Engineer: The target is an IrrE N-terminal-like domain-containing protein from Campylobacterales: MSEARYTKEQISNLAADVLEFYSNKQYPVKVLSIAHNLGLQVFKTTFSRDDVSGMLKAQEAKIYIAESDGIRRQRFSIAHEIGHYVLHYKGNIFAEKEEKKHISYRNNLSSLGFSIKEIEANFFAANLLMPQDRVKELYEQGFSLYEIADFFQVSYAAMAHRFDFLGYD

The starting minibinder is: DEDDEDLTPEQRERRRIGRAAVRAFVRIARRALAEHGATKATRLDLFFLYLAVTAFVRGLGTSHVERILRREFRAIMR

Computed backbone of the complex, before any changes:
């Protein structure tokens, strides 16, 4: 059993704190700048395994992402690994035992394997890249899902999931 | 402080412990800022300390205290 799980409110609040203190509050969110401001280095690499999209070496403060992924996928992968760093390394007083290295897979079986940490990191990434208040503002101005996804530089699938969470059509 | 009347003794104790942790965090943060200034390095150290204290308070199961901690942290950092 992992540590006490985060609520969605807790994750949203932590992502908002990162945006407040470590972003330039410009859109699309400059995720590499946030990583740098948190003391993280980001490397593009070719993983030996084809099913790996990213990796966090938390003790070294290093993120590795698949250079073969498209730009929007790479941005999400960086935000996802920041989520692990904030929630599961710095936010875990026992992290030294559990999180020397974390590997993120493209076809993650987390929904089948009940990986709470992957769900939490995905939700953190969504909140970081697609802040609720800004998505709401654009939605209420009449912009389509596709226009909003392009504004935040996220995939249409990612914005569709965000709309479902926020209750937008 | 307020609304303790509906809590079990265990819940009151967890709130007390959590509030003590928040007070200690605030003292440490204010002292660090006074001694070292609001440099990027100091602010980042305090953010990571805030994350660690948040994890501790979350383990106590006291969402009330978590909200207090976040409010205090954001006030200190602004």
């Amino acid at each position: 059993m992992s540590e006490a799980r985060y609520t969605k409110e807790q994750i949203s609040n932590l992502a908002a704190d990162v945006l407040e203190f470590y972003s330039n509050k410009q859109y699309p969110v400059k995720v590499l700048s946030i990583a740098h401001n948190l003391g993280l280095q980001v490397f593009k690499t070719t993983f030996s395994r084809d099913d790996v999209s990213g990796m966090l070496k938390a003790q070294e403060a290093k993120i590795y992402i698949a250079e073969s992924d498209g730009i929007r996928r790479q941005r999400f992968s960086i935000a996802h690994e920041i989520g692990h760093y904030v929630l599961h390394y710095k936010g875990n007083i026992f992290a030294e035992k559990e999180e020397k290295k974390h590997i993120s897979y493209r076809n993650n079986l987390s929904s089948l394997g009940f990986s709470i940490k992957e769900i939490e990191a995905n939700f953190f990434a969504a909140n970081l890249l697609m802040p609720q208040d800004r998505v709401k503002e654009l939605y209420e101005q009449g912009f389509s899902l596709y226009e909003i996804a392009d504004f935040f530089q996220v995939s249409y699938a990612a914005m569709a999931h965000r709309f479902d969470f926020l209750g937008y059509d | 402080d307020e609304d303790d009347e509906d809590l079990t003794p265990e819940q009151r104790e967890r709130r007390r412990i959590g509030r003590a942790a928040v007070r200690a965090f605030v003292r440490i943060a204010r002292r660090a800022l006074a001694e070292h200034g609001a440099t990027k390095a100091t602010r980042l150290d305090l953010f990571f300390l805030y994350l660690a204290v948040t994890a501790f308070v979350r383990g106590l199961g006291t969402s009330h205290v978590e909200r207090i901690l976040r409010r205090e942290f954001r006030a200190i950092m602004r």

Analyst: All structures and outcomes here are computed, not measured, with each effect inferred by comparing predicted interfaces.

Engineer: What does Phe48Ile + Tyr50His + Arg78Lys do to the binder?

Analyst: On helix 2, Phe48 rests against target Tyr85 and Lys90, and Tyr50 hydrogen-bonds to target Asp17. Terminal Arg78 pairs with target Glu20. The variant heavily underperforms the start in silico. No reliable pose emerges, and no single substitution can be blamed.

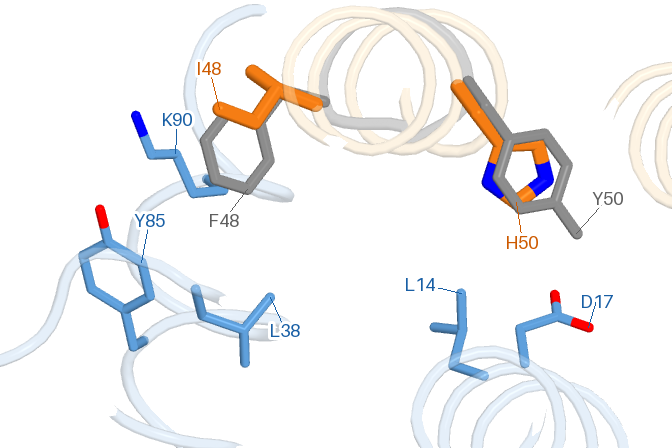
Phe48Ile and Tyr50His near target Asp17, Tyr85 and Lys90, with old side chains gray, new ones orange and target residues blue. Dashes in these pictures mark polar contacts in a single prediction; some don't hold up in repeat predictions, and the text doesn't count them.

Engineer: And Phe47Leu + Tyr50Val + Glu66Asp?

Analyst: Phe47 on helix 2 contacts target Val18, Tyr22 and Leu38. Tyr50 bonds to target Asp17, and Glu66 on helix 3 to target Gln10. This also underperforms badly, with uncertain placement. The shorter side chains may fall short of their partners.

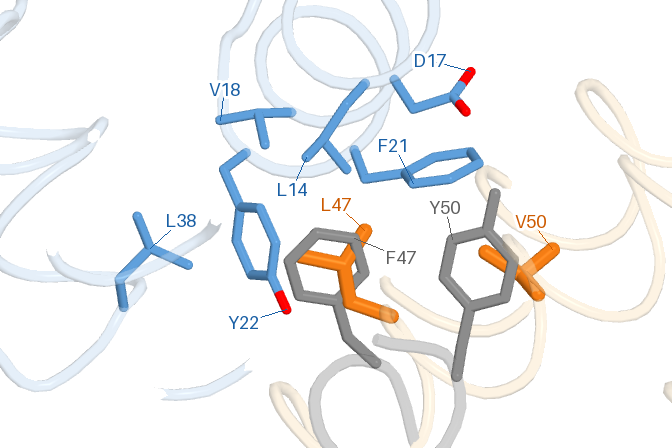
Phe47Leu and Tyr50Val near target Asp17, Val18, Tyr22 and Leu38.

Engineer: What about Arg58Leu?

Analyst: Arg58 on helix 2 lies against target Tyr6 and Gln10, hydrogen-bonding to Tyr6 and the Gly91 backbone. Performance is about level. Leucine loses the bonds but keeps the packing, suggesting those bonds are dispensable.

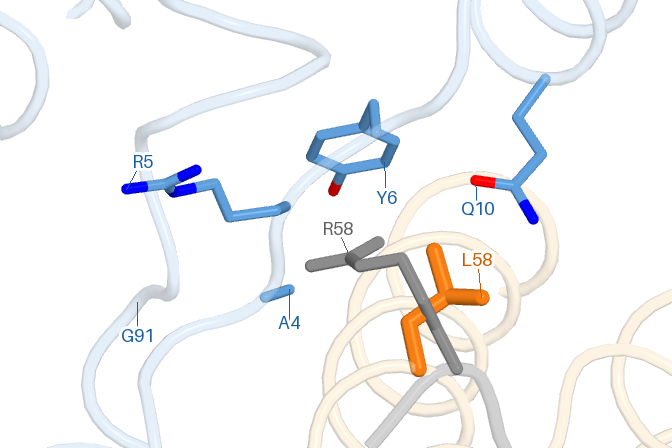
Arg58Leu beside target Tyr6, Gln10 and Gly91.

Engineer: How does Glu66Leu fare?

Analyst: It removes the glutamate's hydrogen bond to target Gln10. In silico it outperforms the start and becomes the template, the design that further substitutions build on. Leucine lies against Gln10, and probably covers it without the cost of stripping water from a charge.

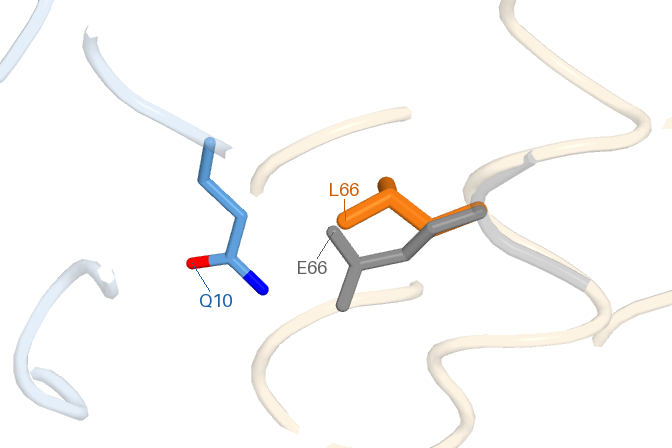
Glu66Leu beside target Gln10.

Engineer: What comes of Asp4Glu + Ala52Lys + Thr54Phe?

Analyst: Binder Asp4, in a loop, and Thr54, on helix 2, have no consistent partners. Nearby Ala52 grazes target Lys90 and Ile93. The combination outperforms the template, so all three carry forward. Lys52 hydrogen-bonds to the target's Asn92 backbone, Phe54 nestles against target Tyr6, Gln10 and Leu14, and Glu4 stays uninvolved. The ring plausibly covers unused surface, though the credit cannot be divided.

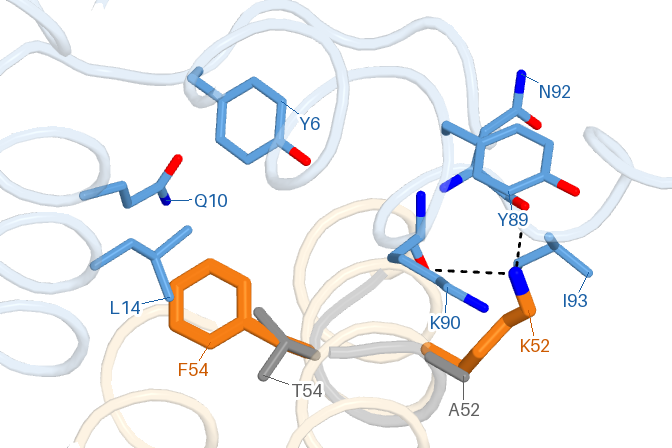
Ala52Lys and Thr54Phe near target Tyr6, Gln10, Leu14 and Asn92.

Engineer: And Arg58Trp + Leu60Tyr + Phe73Leu?

Analyst: Arg58 now bonds to the target's Ala4 backbone while contacting Tyr6 and Gln10. Leu60 on helix 2 brushes target Met1, and Phe73 on helix 3 meets target Phe21. The result underperforms. Trp58 shifts from Tyr6 toward target Arg5 and Thr7, Tyr60 finds no steady partner, and Leu73 retains Phe21. These contacts leave the cause unclear.

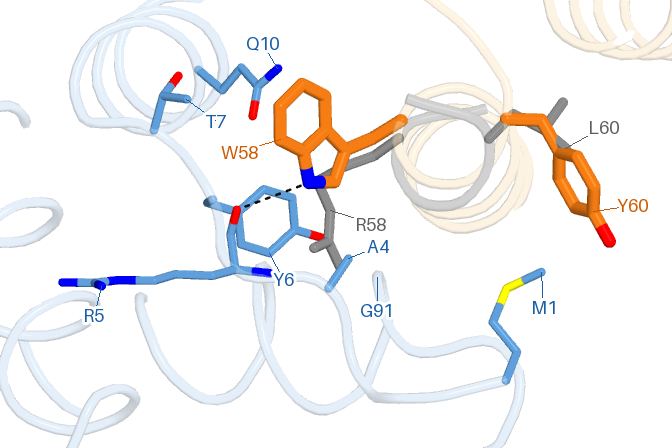
Arg58Trp and Leu60Tyr near target Met1, Arg5, Tyr6 and Gln10.

Engineer: What happens with Phe48Gln + Lys52Arg + Leu66Ala?

Analyst: The outgoing residues touch target Tyr85 and Lys90, the Asn92 backbone, and Gln10, respectively. This underperforms by a wide margin. The binder has no dependable placement, perhaps because too much nonpolar surface disappears.

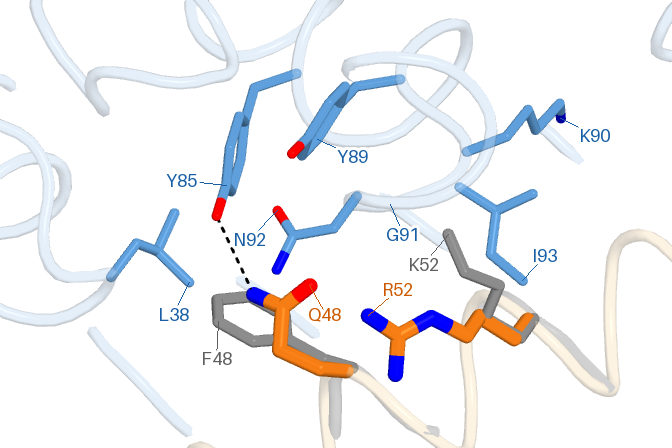
Lys52Arg and Phe48Gln near target Tyr85, Lys90 and Asn92.

Engineer: What about Phe47Met + Gly59Trp + Arg70Ser?

Analyst: Phe47 occupies the target's Val18, Tyr22 and Leu38 patch, and Gly59 on helix 2 skims target Met1. Arg70 on helix 3 bonds to the target's Asn13 backbone and salt-bridges Asp17. The variant strongly underperforms. Met47 keeps only Tyr22, and Ser70 scarcely reaches Asp17. Trp59 gains target Ile93 and Phe94, apparently too little compensation.

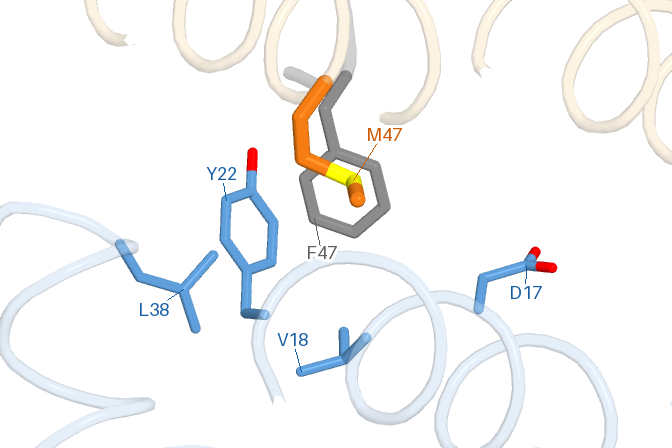
Phe47Met near target Val18, Tyr22 and Leu38.

Engineer: And Phe47Leu + Phe48Trp + Arg74Met?

Analyst: Binder Phe47 and Phe48 cover the target's Val18, Tyr22, Leu38, Tyr85 and Lys90. Arg74 on helix 3 salt-bridges target Asp17 and Glu20 and leans on Phe21. In silico this sharply underperforms, yielding no trustworthy pose. Reshaped packing and the lost positive charge could both contribute.

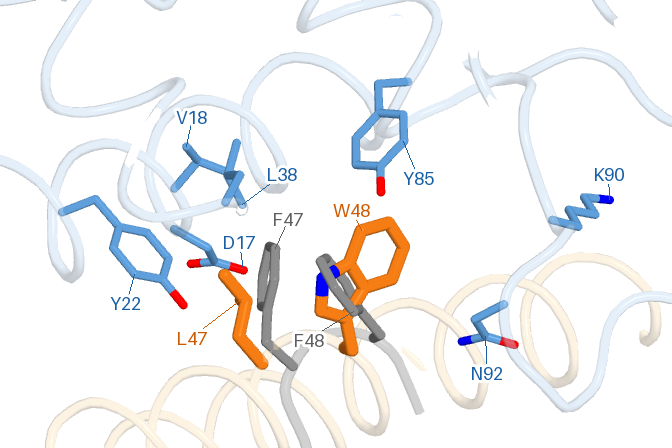
Phe47Leu and Phe48Trp near target Val18, Tyr22, Leu38 and Tyr85.

Engineer: Does Arg43Asn change anything?

Analyst: Arg43 on helix 2 only glances off target Phe21 and Tyr22. The variant matches the template, which stays. Asn43 makes a backbone hydrogen bond with Tyr22, so the side chain seems to matter little.

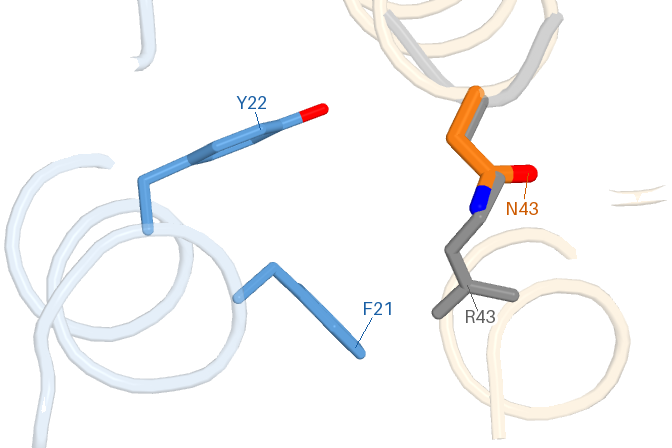
Arg43Asn beside target Phe21 and Tyr22.

Engineer: What about Phe73Leu alone?

Analyst: Phe73 sits against target Phe21. With leucine, performance is essentially unchanged. That contact survives, and binder Phe47 also reaches Phe21, so a ring appears unnecessary at 73. The earlier step containing it probably suffered from Arg58Trp, Leu60Tyr or the combination.

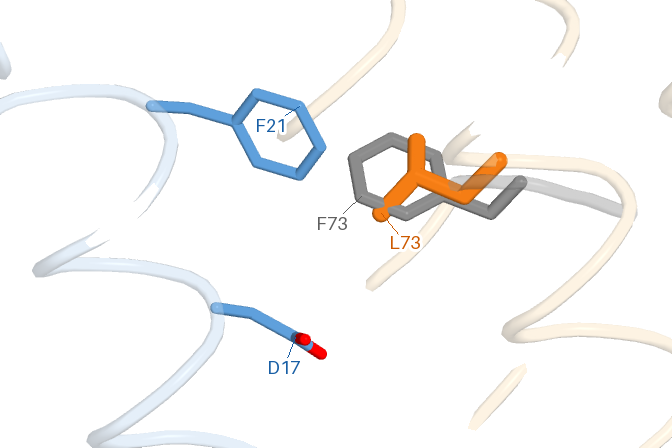
Phe73Leu near target Asp17 and Phe21.

Engineer: And Phe48Asp?

Analyst: It replaces the ring lying against target Tyr85 and Lys90, and it underperforms in silico. Aspartate forms a salt bridge with Lys90 but loses Tyr85. An ion pair, competing with water, probably cannot replace the aromatic packing.

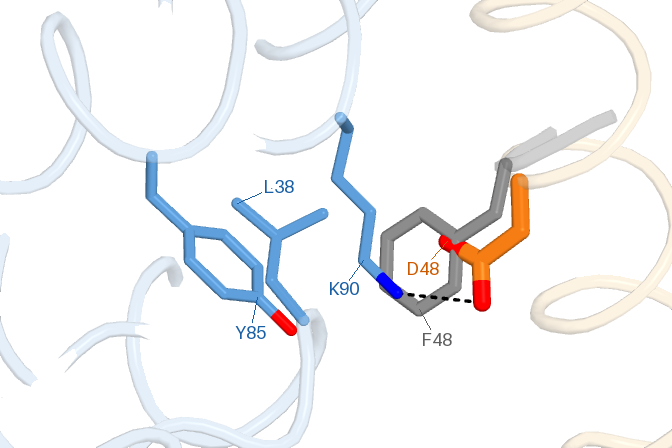
Phe48Asp near target Leu38, Tyr85 and Lys90.

Engineer: How does Arg43His + Arg58Lys + Arg78Asn compare?

Analyst: Arg43 grazes target Phe21 and Tyr22, Arg58 engages target Ala4, Tyr6 and Gln10, and Arg78 pairs with target Glu20. The variant ties with the template and is not kept. His43 makes a backbone bond with Tyr22, and Lys58 preserves the arginine's contacts. Asn78 gives up the salt bridge, which therefore looks expendable.

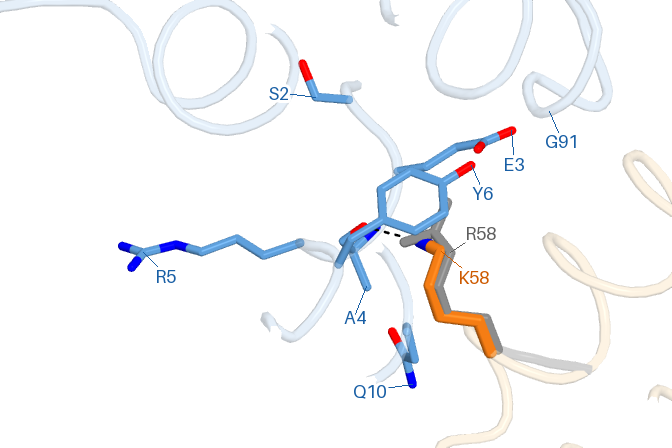
Arg58Lys near target Ala4, Tyr6 and Gln10.

Engineer: What does Phe48Met + Leu51Arg + Lys52Glu do?

Analyst: Along helix 2, Phe48 touches target Tyr85 and Lys90, Leu51 touches target Val86 and Lys90, and Lys52 bonds to the target's Asn92 backbone. The set greatly underperforms. Arg51 bonds to the target's Tyr89 backbone, and Glu52 to its backbone from Asn92 to Phe94. However, Met48 and Arg51 both lose Lys90, and placing a charge against nonpolar Val86 may be costly.

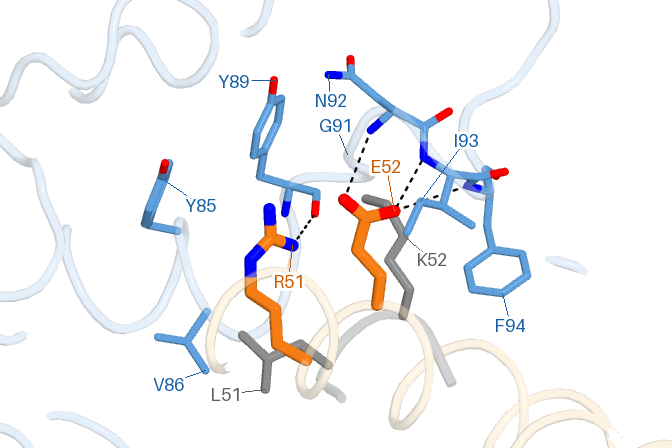
Lys52Glu and Leu51Arg near target Val86, Tyr89, Asn92 and Phe94.

Engineer: And Tyr50Leu + Leu51Met + Met77Phe?

Analyst: Tyr50 contacts target Leu14 and bonds to Asp17, Leu51 meets target Val86 and Lys90, and Met77 on helix 3 touches target Phe21. This severely underperforms, leaving the pose unresolved. Leucine lacks the hydroxyl that served Asp17, one possible cause among several.

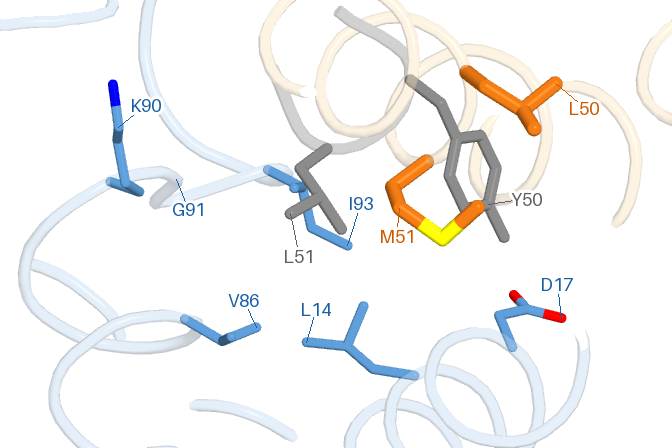
Leu51Met and Tyr50Leu near target Leu14, Asp17, Val86 and Lys90.

Engineer: What about Phe73Arg?

Analyst: The outgoing ring contacts target Phe21. Arginine underperforms drastically in silico, with no credible pose. Since leucine is tolerated, the position likely needs a nonpolar side chain, for the target or for the binder's own fold.

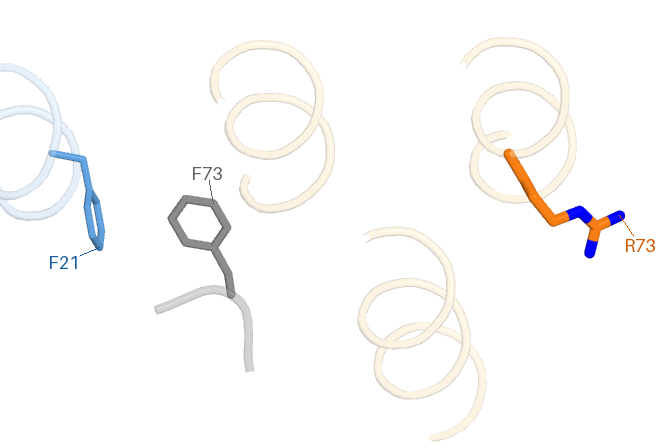
Phe73Arg beside target Phe21, with the variant overlaid on the earlier design's pose.

Engineer: Which design is best overall?

Analyst: The template carrying Asp4Glu + Ala52Lys + Thr54Phe + Glu66Leu far outperforms the start in silico, with a confidently predicted interface. Its sequence is: DEDEEDLTPEQRERRRIGRAAVRAFVRIARRALAEHGATKATRLDLFFLYLKVFAFVRGLGTSHVLRILRREFRAIMR

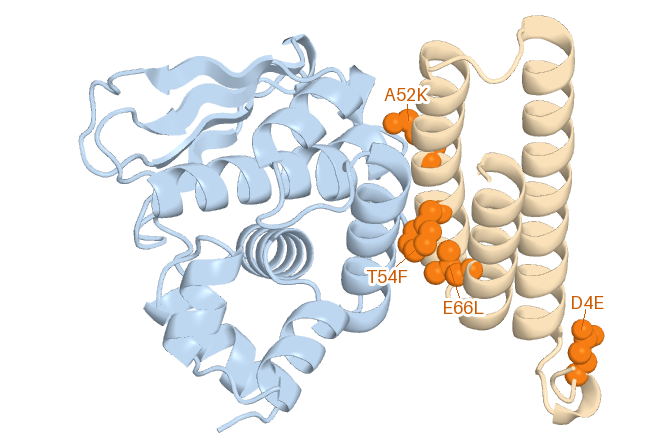
The final complex, with the target pale blue, the binder pale orange and side chains that differ from the start as orange spheres.

Engineer: So what does this target want from a binder?

Analyst: The predictions favor broad nonpolar coverage from helices 2 and 3. Binder Leu44 and Phe47 cover the target's Tyr22 and Leu38 patch, while Phe48 and Leu51 cover its Tyr85, Val86 and Lys90. Target Phe21 suits phenylalanine or leucine at binder position 73, alongside Met77. Around target Gln10, the predictions favor Leu66 and, with shared credit, Phe54, accompanied by Lys52 reaching the target's Asn92 backbone.

The target's acidic Asp17 is served by the binder's Tyr50 hydroxyl and positive Arg70 and Arg74, the last also reaching Glu20. These look worth keeping, as do Phe47 and Leu51, although each changes only in combinations. Binder positions 43, 58 and 78 appear more forgiving.

The predictions argue against aspartate at binder position 48, arginine at 73, and more tentatively against trading established nonpolar packing for new polar bonds.